A phenylalanine on one strand of our target offered a broad, nonpolar ring for a binder to cover, with a methionine two residues along. The target was a DUF4288 domain-containing protein from Streptomyces, and the binder was a 74-residue minibinder. Every structure, like every change in binding, came from calculation rather than experiment.

The target sequence: MSEIRRDEWVGMTKSARRYEPFWESVRVAEAQGRPVMHVVKVGKFIMQASTDIELAKLFAEHQIFDQDEVGEFDWVPDEFEVLHLRFKNTRTGEWESTIQSISTVPALPDVPK

The starting binder: QYHFSDRDLDPDSPEFEAGARELIEAMRRYDEAQADEDASLEEVAEARRRLQRLANRPGARFFREVEERYEALQ

Co-folded model of the target and the binder:
């Protein structure tokens, strides 16, 4: 895991620091070998989750892949590393946002001994 | 059918209003199915699938506008 990302967090504002526990928790879980869950959402509605990011992406894409004008898919991270689904509109050639996203959530740690 | 482009969003049209009503109902049914301890997995999945279908036909701005309306009804 890259330590450069932790150093970047040190330089953030106090407001951004209120989100540090969550982001560090994902990094900590990955470093400890704990599983993470990839949660597919539509707006604020939780749809499905998987430990396999590619399966989560396929689930989301399968909801719209056969609709008119839906072409190639793309997943774009935001500032909180939430992945947002886009599709290339086959009529206009432009990328369009969908309302689907994937958030990664760490498993809780085991109870300390 | 709506285009999936935000530029075609027209909140004054009858089509927008009809779509908004359908989507709000799907949001309500999914919330209710998830909260119902007697609902079967199949019933929850059906409600989820309908919401997914309605949410992904229109552009992102349509869904967000409707979601704001839904939040206000709660």
């Amino acid at each position: 895991m890259s330590e450069i990302r932790r150093d970047e967090w040190v330089g953030m504002t106090k407001s951004a620091r209120r989100y540090e526990p969550f982001w560090e928790s994902v990094r900590v879980a990955e470093a400890q070998g704990r599983p993470v869950m990839h949660v597919v959402k539509v707006g604020k509605f939780i749809m499905q989750a998987s430990t396999d990011i590619e399966l989560a992406k396929l689930f989301a894409e399968h909801q719209i892949f056969d609709q008119d004008e839906v072409g190639e898919f793309d997943w774009v991270p935001d500032e909180f590393e939430v992945l947002h689904l886009r599709f290339k509109n086959t009529r206009t050639g432009e990328w369009e946002s969908t309302i689907q996203s994937i958030s990664t959530v760490p498993a809780l740690p085991d109870v300390p001994k | 059918q709506y285009h999936f482009s935000d530029r075609d969003l027209d909140p004054d049209s009858p089509e927008f209003e009809a779509g908004a009503r359908e989507l709000i109902e799907a949001m309500r049914r999914y919330d209710e199915a998830q909260a119902d301890e007697d609902a079967s997995l199949e019933e929850v999945a059906e409600a989820r699938r309908r919401l997914q279908r309605l949410a992904n036909r229109p552009g992102a701005r349509f869904f967000r506008e409707v979601e704001e309306r839904y939040e206000a009804l709660q």

That phenylalanine was the target's Phe45, and at the outset all three binder helices touched it. The first two also reached the target's Met47, while the third lay across Val42, Gly43, Lys44 and Ile99. This design was our first lead.

## Trial 1: positions 30 and 64

With isoleucine in place of Tyr30 and methionine in place of Arg64, predicted affinity fell. In the first helix, the tyrosine had rested on the target's Phe45 and Met47 and hydrogen-bonded to the backbone of Ile46. Isoleucine, shorter and without a hydroxyl, made no such bond and only grazed that surface. In the third helix, methionine kept little of arginine's contact with the target's Ile99, and the binder shifted. Either substitution could have been responsible.

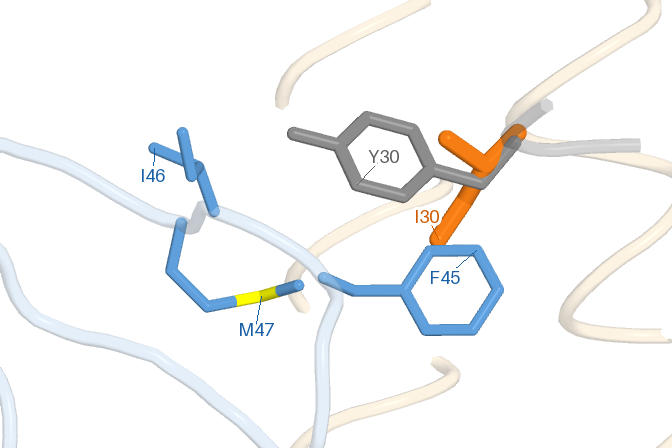
Isoleucine in place of Tyr30 near the target's Phe45, Ile46 and Met47, with the old side chain gray, the new one orange and target residues blue. Dashes in these pictures mark polar contacts in a single prediction; the text goes by what most predictions agree on, which may be fewer bonds.

## Trial 2: position 51

Glutamine in place of Leu51 made a far poorer predicted binder. From the second helix, the leucine had nestled against the target's Phe45 and Met47. The variant could not be placed reliably, but a polar amide was probably a poor partner for those two greasy side chains.

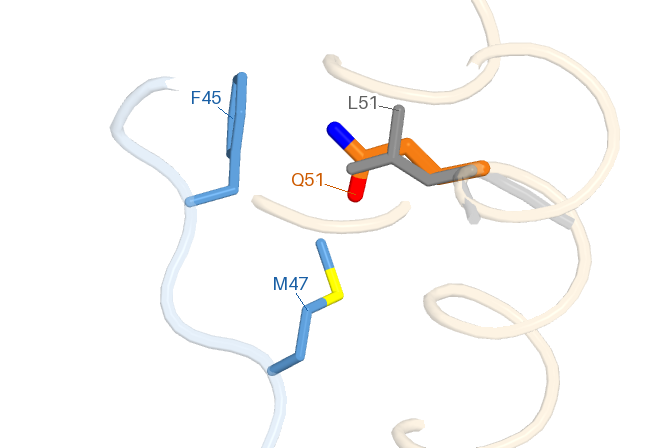
Glutamine in place of Leu51, overlaid on the earlier pose beside the target's Phe45 and Met47.

## Trial 3: positions 56 and 63

Glutamine in place of Asn56, together with valine in place of Phe63, was strongly disfavored by the calculation, and no dependable pose emerged. The asparagine, in a loop, had only brushed the target. The phenylalanine, in the third helix, had spanned the target's Val42, Gly43, Phe45 and Ile99. Losing that large ring seemed the likelier cause, though the pair was not separated.

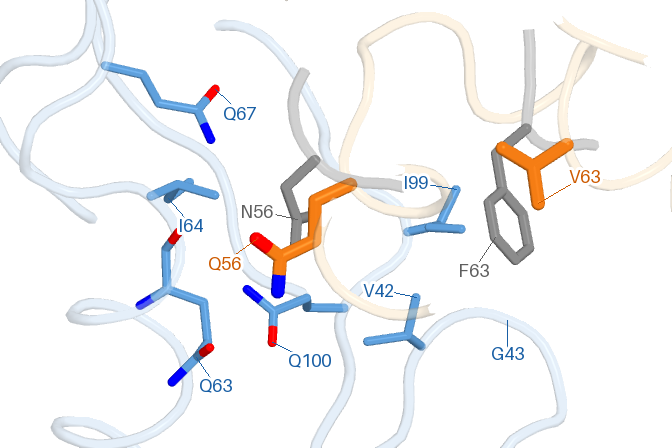
Glutamine in place of Asn56 and valine in place of Phe63, with the target's Val42, Gly43, Gln63, Ile64, Gln67, Ile99 and Gln100.

## Trial 4: positions 48 and 57

Next came glutamate in place of Arg48 and phenylalanine in place of Arg57, and predicted affinity dropped steeply. Arg48, in the second helix, had leaned on the target's Met47, whereas Arg57, in a loop, had scarcely reached the target's Gln67. One charge was reversed and another removed, and without a trustworthy pose we could not divide the blame.

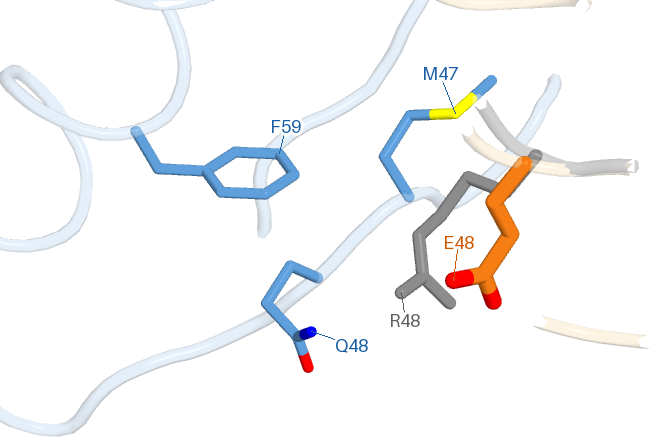
Glutamate in place of Arg48, overlaid on the earlier pose near the target's Met47, Gln48 and Phe59.

## Trial 5: position 67

Glycine in place of Glu67 was predicted to impair binding severely. The glutamate had lain against the target's Lys44 and hydrogen-bonded to its backbone. Glycine has no side chain to do either job, and it may also have loosened the third helix. The variant's position on the target remained uncertain.

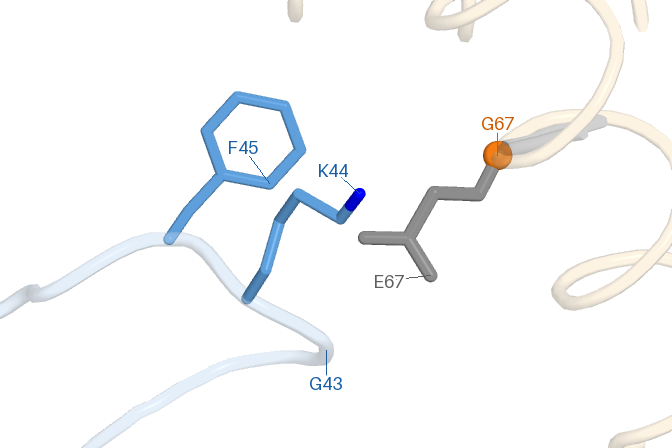
Glycine in place of Glu67, overlaid on the earlier pose by the target's Gly43, Lys44 and Phe45.

## Trial 6: position 60

With proline in place of Ala60, predicted affinity rose sharply. At the start of the third helix, alanine had hardly touched the target's Ser97, Thr98 and Ile99, but proline's ring settled against them. Proline often suits a helix's first turn, so it may have stiffened the binder while filling a gap.

The pose also moved. The binder's Gln52 reached the target's Phe59, and its Arg53 formed a salt bridge with Asp66 and a backbone hydrogen bond to Gln67, although its Leu51 left Met47. This variant became the current lead.

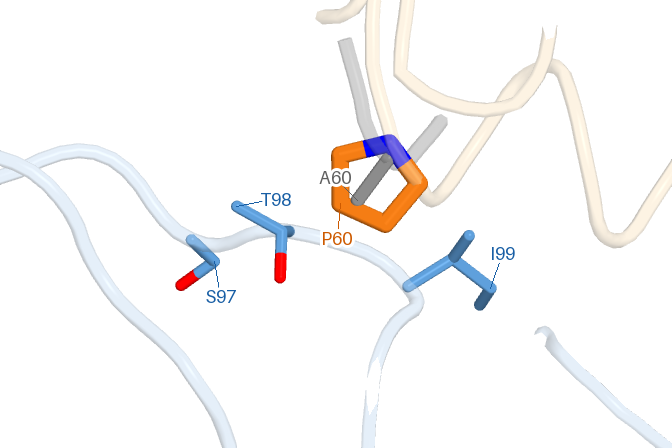
Proline in place of Ala60, beside the target's Ser97, Thr98 and Ile99.

## Trial 7: position 48

Phenylalanine in place of Arg48 gave a much poorer predicted binder, with no reliable pose. An aromatic ring might seem a natural neighbor for the target's Met47, on which the arginine had rested. Perhaps this spot needed arginine's flexible reach or its charged tip, both also missing from the earlier glutamate.

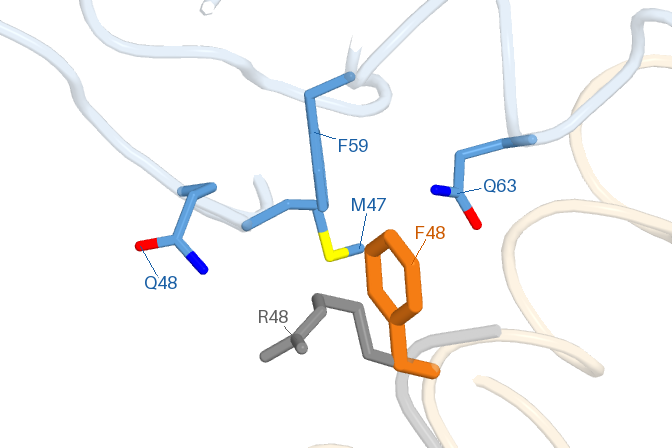
Phenylalanine in place of Arg48, with the target's Met47, Gln48, Phe59 and Gln63.

## Trial 8: position 63

Tryptophan in place of Phe63 caused a large decrease in predicted affinity. The bigger ring still covered the target's Val42, Gly43, Phe45 and Ile99, and the binder's Asn56 and Tyr70 even gained contacts. But the binder's Pro60 came away from the target's Ser97, Thr98 and Ile99, suggesting that the extra bulk pried up that end of the helix.

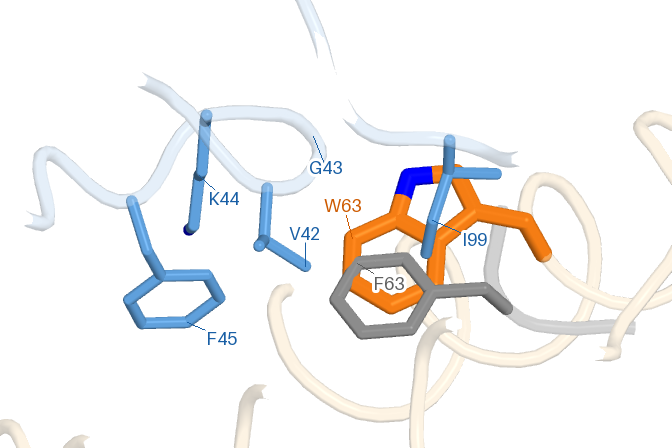
Tryptophan in place of Phe63, among the target's Val42, Gly43, Lys44, Phe45 and Ile99.

## Trial 9: positions 48 and 67

Threonine in place of Arg48 and tyrosine in place of Glu67 were heavily disfavored as a pair, and the calculation could not seat the binder convincingly. In the current lead, Arg48 touched the target's Met47, while Glu67 bonded to the Lys44 backbone and also lay against Phe45. Threonine may have been too short, or tyrosine unable to replace the carboxylate.

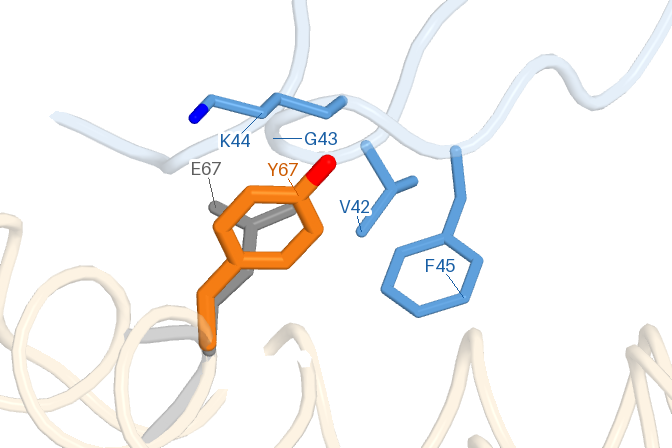
Tyrosine in place of Glu67, overlaid on the earlier pose with the target's Val42, Gly43, Lys44 and Phe45.

## Trial 10: position 53

Predicted affinity decreased with tyrosine in place of Arg53. This second-helix arginine had paired with the target's Asp66 and made a backbone hydrogen bond to Gln67. Uncharged tyrosine found no lasting contact, and a new one between the binder's Asn56 and the target's Ile64 apparently did not compensate.

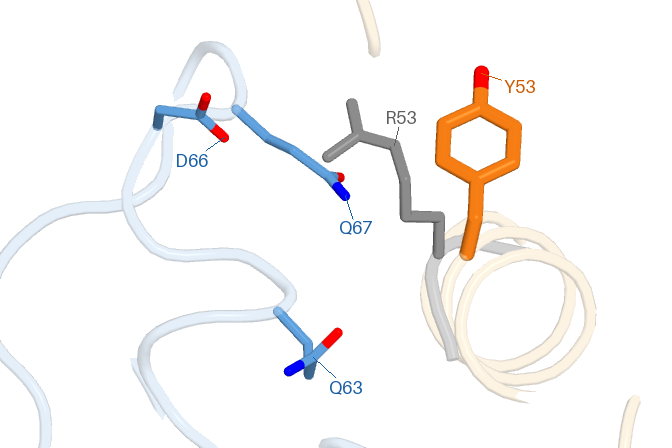
Tyrosine in place of Arg53, near the target's Gln63, Asp66 and Gln67.

## Trial 11: position 70

Phenylalanine in place of Tyr70 was predicted to impair binding greatly. Only a hydroxyl was removed from this third-helix residue, and either ring sat against the target's Phe45. The contacts did not explain the result.

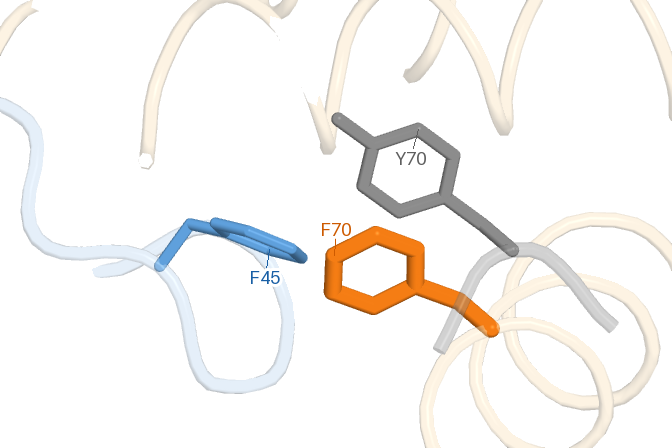
Phenylalanine in place of Tyr70, next to the target's Phe45.

## Trial 12: positions 63 and 67

With valine in place of Phe63 and threonine in place of Glu67, predicted affinity fell a long way, and the pose was undetermined. The original residues, a helical turn apart, had covered the target from Val42 through Phe45. Both replacements were short and branched near the backbone, so they plausibly cost reach and helix stability, in shares we could not tell.

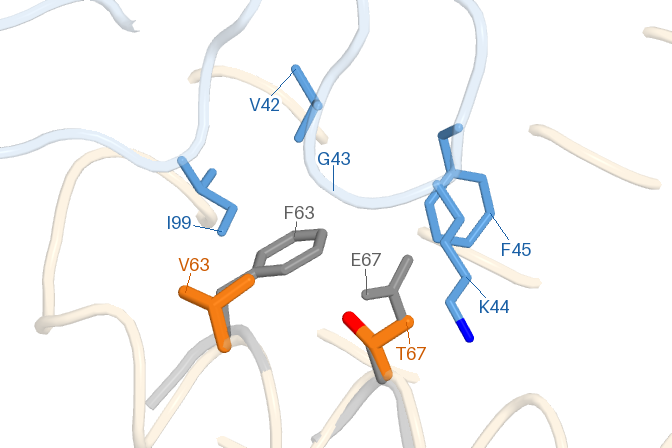
Valine in place of Phe63 and threonine in place of Glu67, overlaid on the earlier pose with the target's Val42, Gly43, Lys44, Phe45 and Ile99.

## Trial 13: positions 31 and 52

Glutamate in place of Asp31, with phenylalanine in place of Gln52, yielded a better predicted binder. In the first helix, glutamate's extra carbon turned a glancing touch on the target's Phe45 into real packing. In the second, glutamine had met the target's Met47, Phe59 and Gln63 and hydrogen-bonded to Gln100. Phenylalanine traded that bond for packing on Gln100, kept the other contacts and added Val42, a plausible fit for a largely nonpolar patch.

The binder's Leu51 regained the target's Met47, while its Arg53 lost its polar links. Neither substitution was tested alone, and both were carried into the current lead.

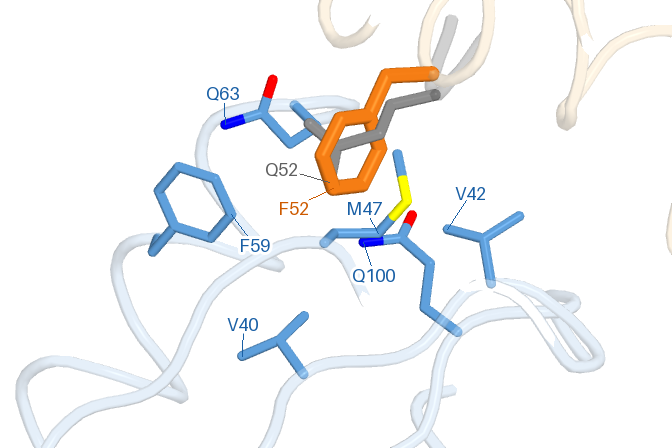
Phenylalanine in place of Gln52, with the target's Val40, Val42, Met47, Phe59, Gln63 and Gln100.

## Trial 14: position 59

Aspartate in place of Gly59 left predicted affinity essentially unchanged. Neither residue held a contact with the target from this loop. The binder's Asn56 picked up a hydrogen bond to the backbone of the target's Gln63, with no evident benefit, and the glycine stayed.

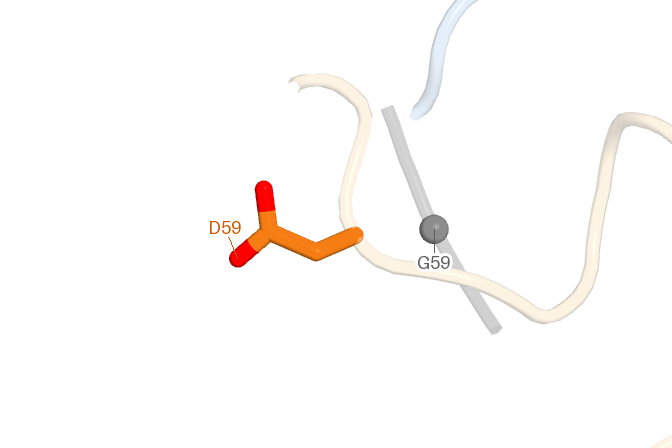
Aspartate in place of Gly59, with no target residue close enough to be drawn.

## Trial 15: positions 37 and 55

The calculation strongly disfavored proline in place of Glu37 combined with glycine in place of Ala55. Position 37, in a loop, stayed clear of the target, and glycine lost alanine's faint touch on the target's Val42. The binder's Arg48 gave up a hydrogen bond to the target's Met47 backbone and its Arg64 left Ile99, though new contacts appeared elsewhere. A constrained loop or a floppier second helix could have been the cause.

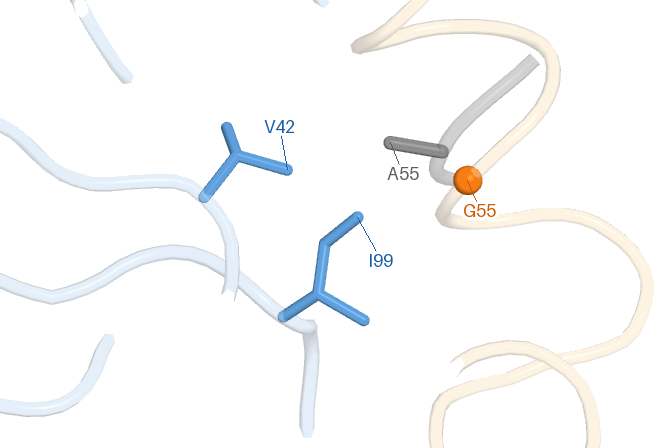
Glycine in place of Ala55, near the target's Val42 and Ile99.

## Trial 16: positions 30 and 55

Tryptophan in place of Tyr30 and isoleucine in place of Ala55 brought a steep fall in predicted affinity, leaving no credible pose. Tryptophan lacked the hydroxyl suited to the target's Ile46 backbone, and isoleucine may have crowded the target's Val42 and Ile99, which alanine had just skimmed. Both added bulk, and either might have obstructed the fit.

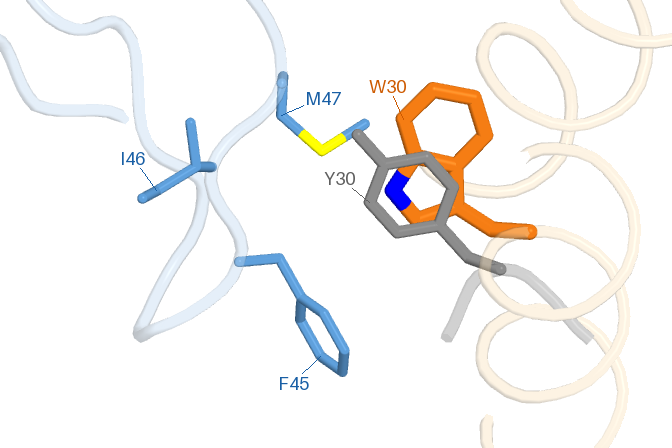
Tryptophan in place of Tyr30, with the target's Phe45, Ile46 and Met47.

## Trial 17: positions 31 and 52

Isoleucine in place of Glu31, alongside tyrosine in place of Phe52, produced a far poorer predicted binder. Isoleucine still touched the target's Phe45, and tyrosine kept phenylalanine's contacts while adding a hydrogen bond to the target's Gln100. The only loss was between the binder's Arg64 and the target's Ile99, which hardly accounted for so large an effect.

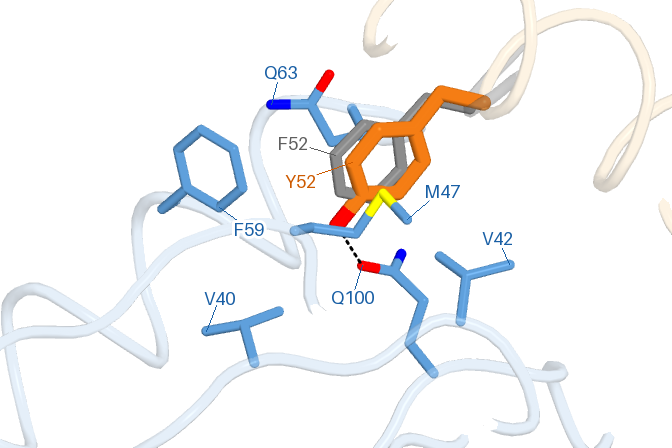
Tyrosine in place of Phe52, with the target's Val40, Val42, Met47, Phe59, Gln63 and Gln100.

## What the predictions favored

The best design came from trial 13 and carried Glu31, Phe52 and Pro60. It was a far better predicted binder than the start, with a confidently modelled interface.

Its sequence: QYHFSDRDLDPDSPEFEAGARELIEAMRRYEEAQADEDASLEEVAEARRRLFRLANRPGPRFFREVEERYEALQ

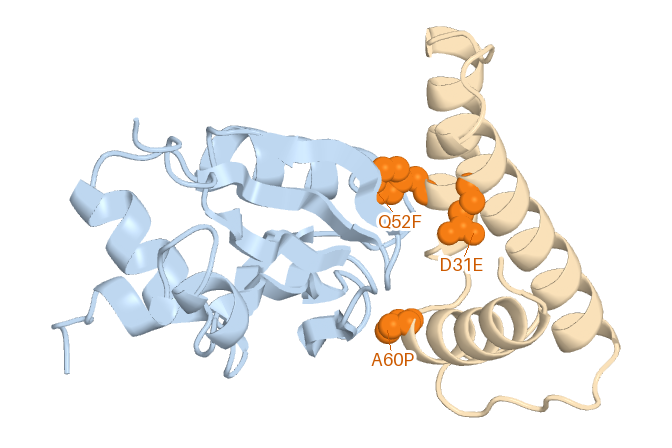
The whole final complex, with the target pale blue, the binder pale orange and the side chains that differ from the start as orange spheres.

So what did this target want? The predictions favored a close-fitting cover over its Phe45 and Met47, supplied by the binder's Met27, Tyr30, Glu31, Arg48, Leu51 and Tyr70. They favored phenylalanine at binder position 63, against the target's Val42, Gly43 and Ile99, and proline at 60, against Ser97 through Ile99. Phenylalanine at 52, facing the target's Met47 and Phe59, was favored in combination with Glu31. Around this packing, the binder's Tyr30, Arg48 and Glu67 offered polar groups to the target's backbone at Ile46, Met47 and Lys44.

On the binder, the calculations argued against a polar residue at 51, extra bulk at 63, losing the hydroxyl at 70, and the replacements tried for Arg48 and Glu67. Smaller residues at 63 and changes at 30 and 55 were disfavored too, though only ever in pairs. An added hydrogen bond was no guarantee of higher predicted affinity, and the predictions favored filling gaps while preserving the packing already there.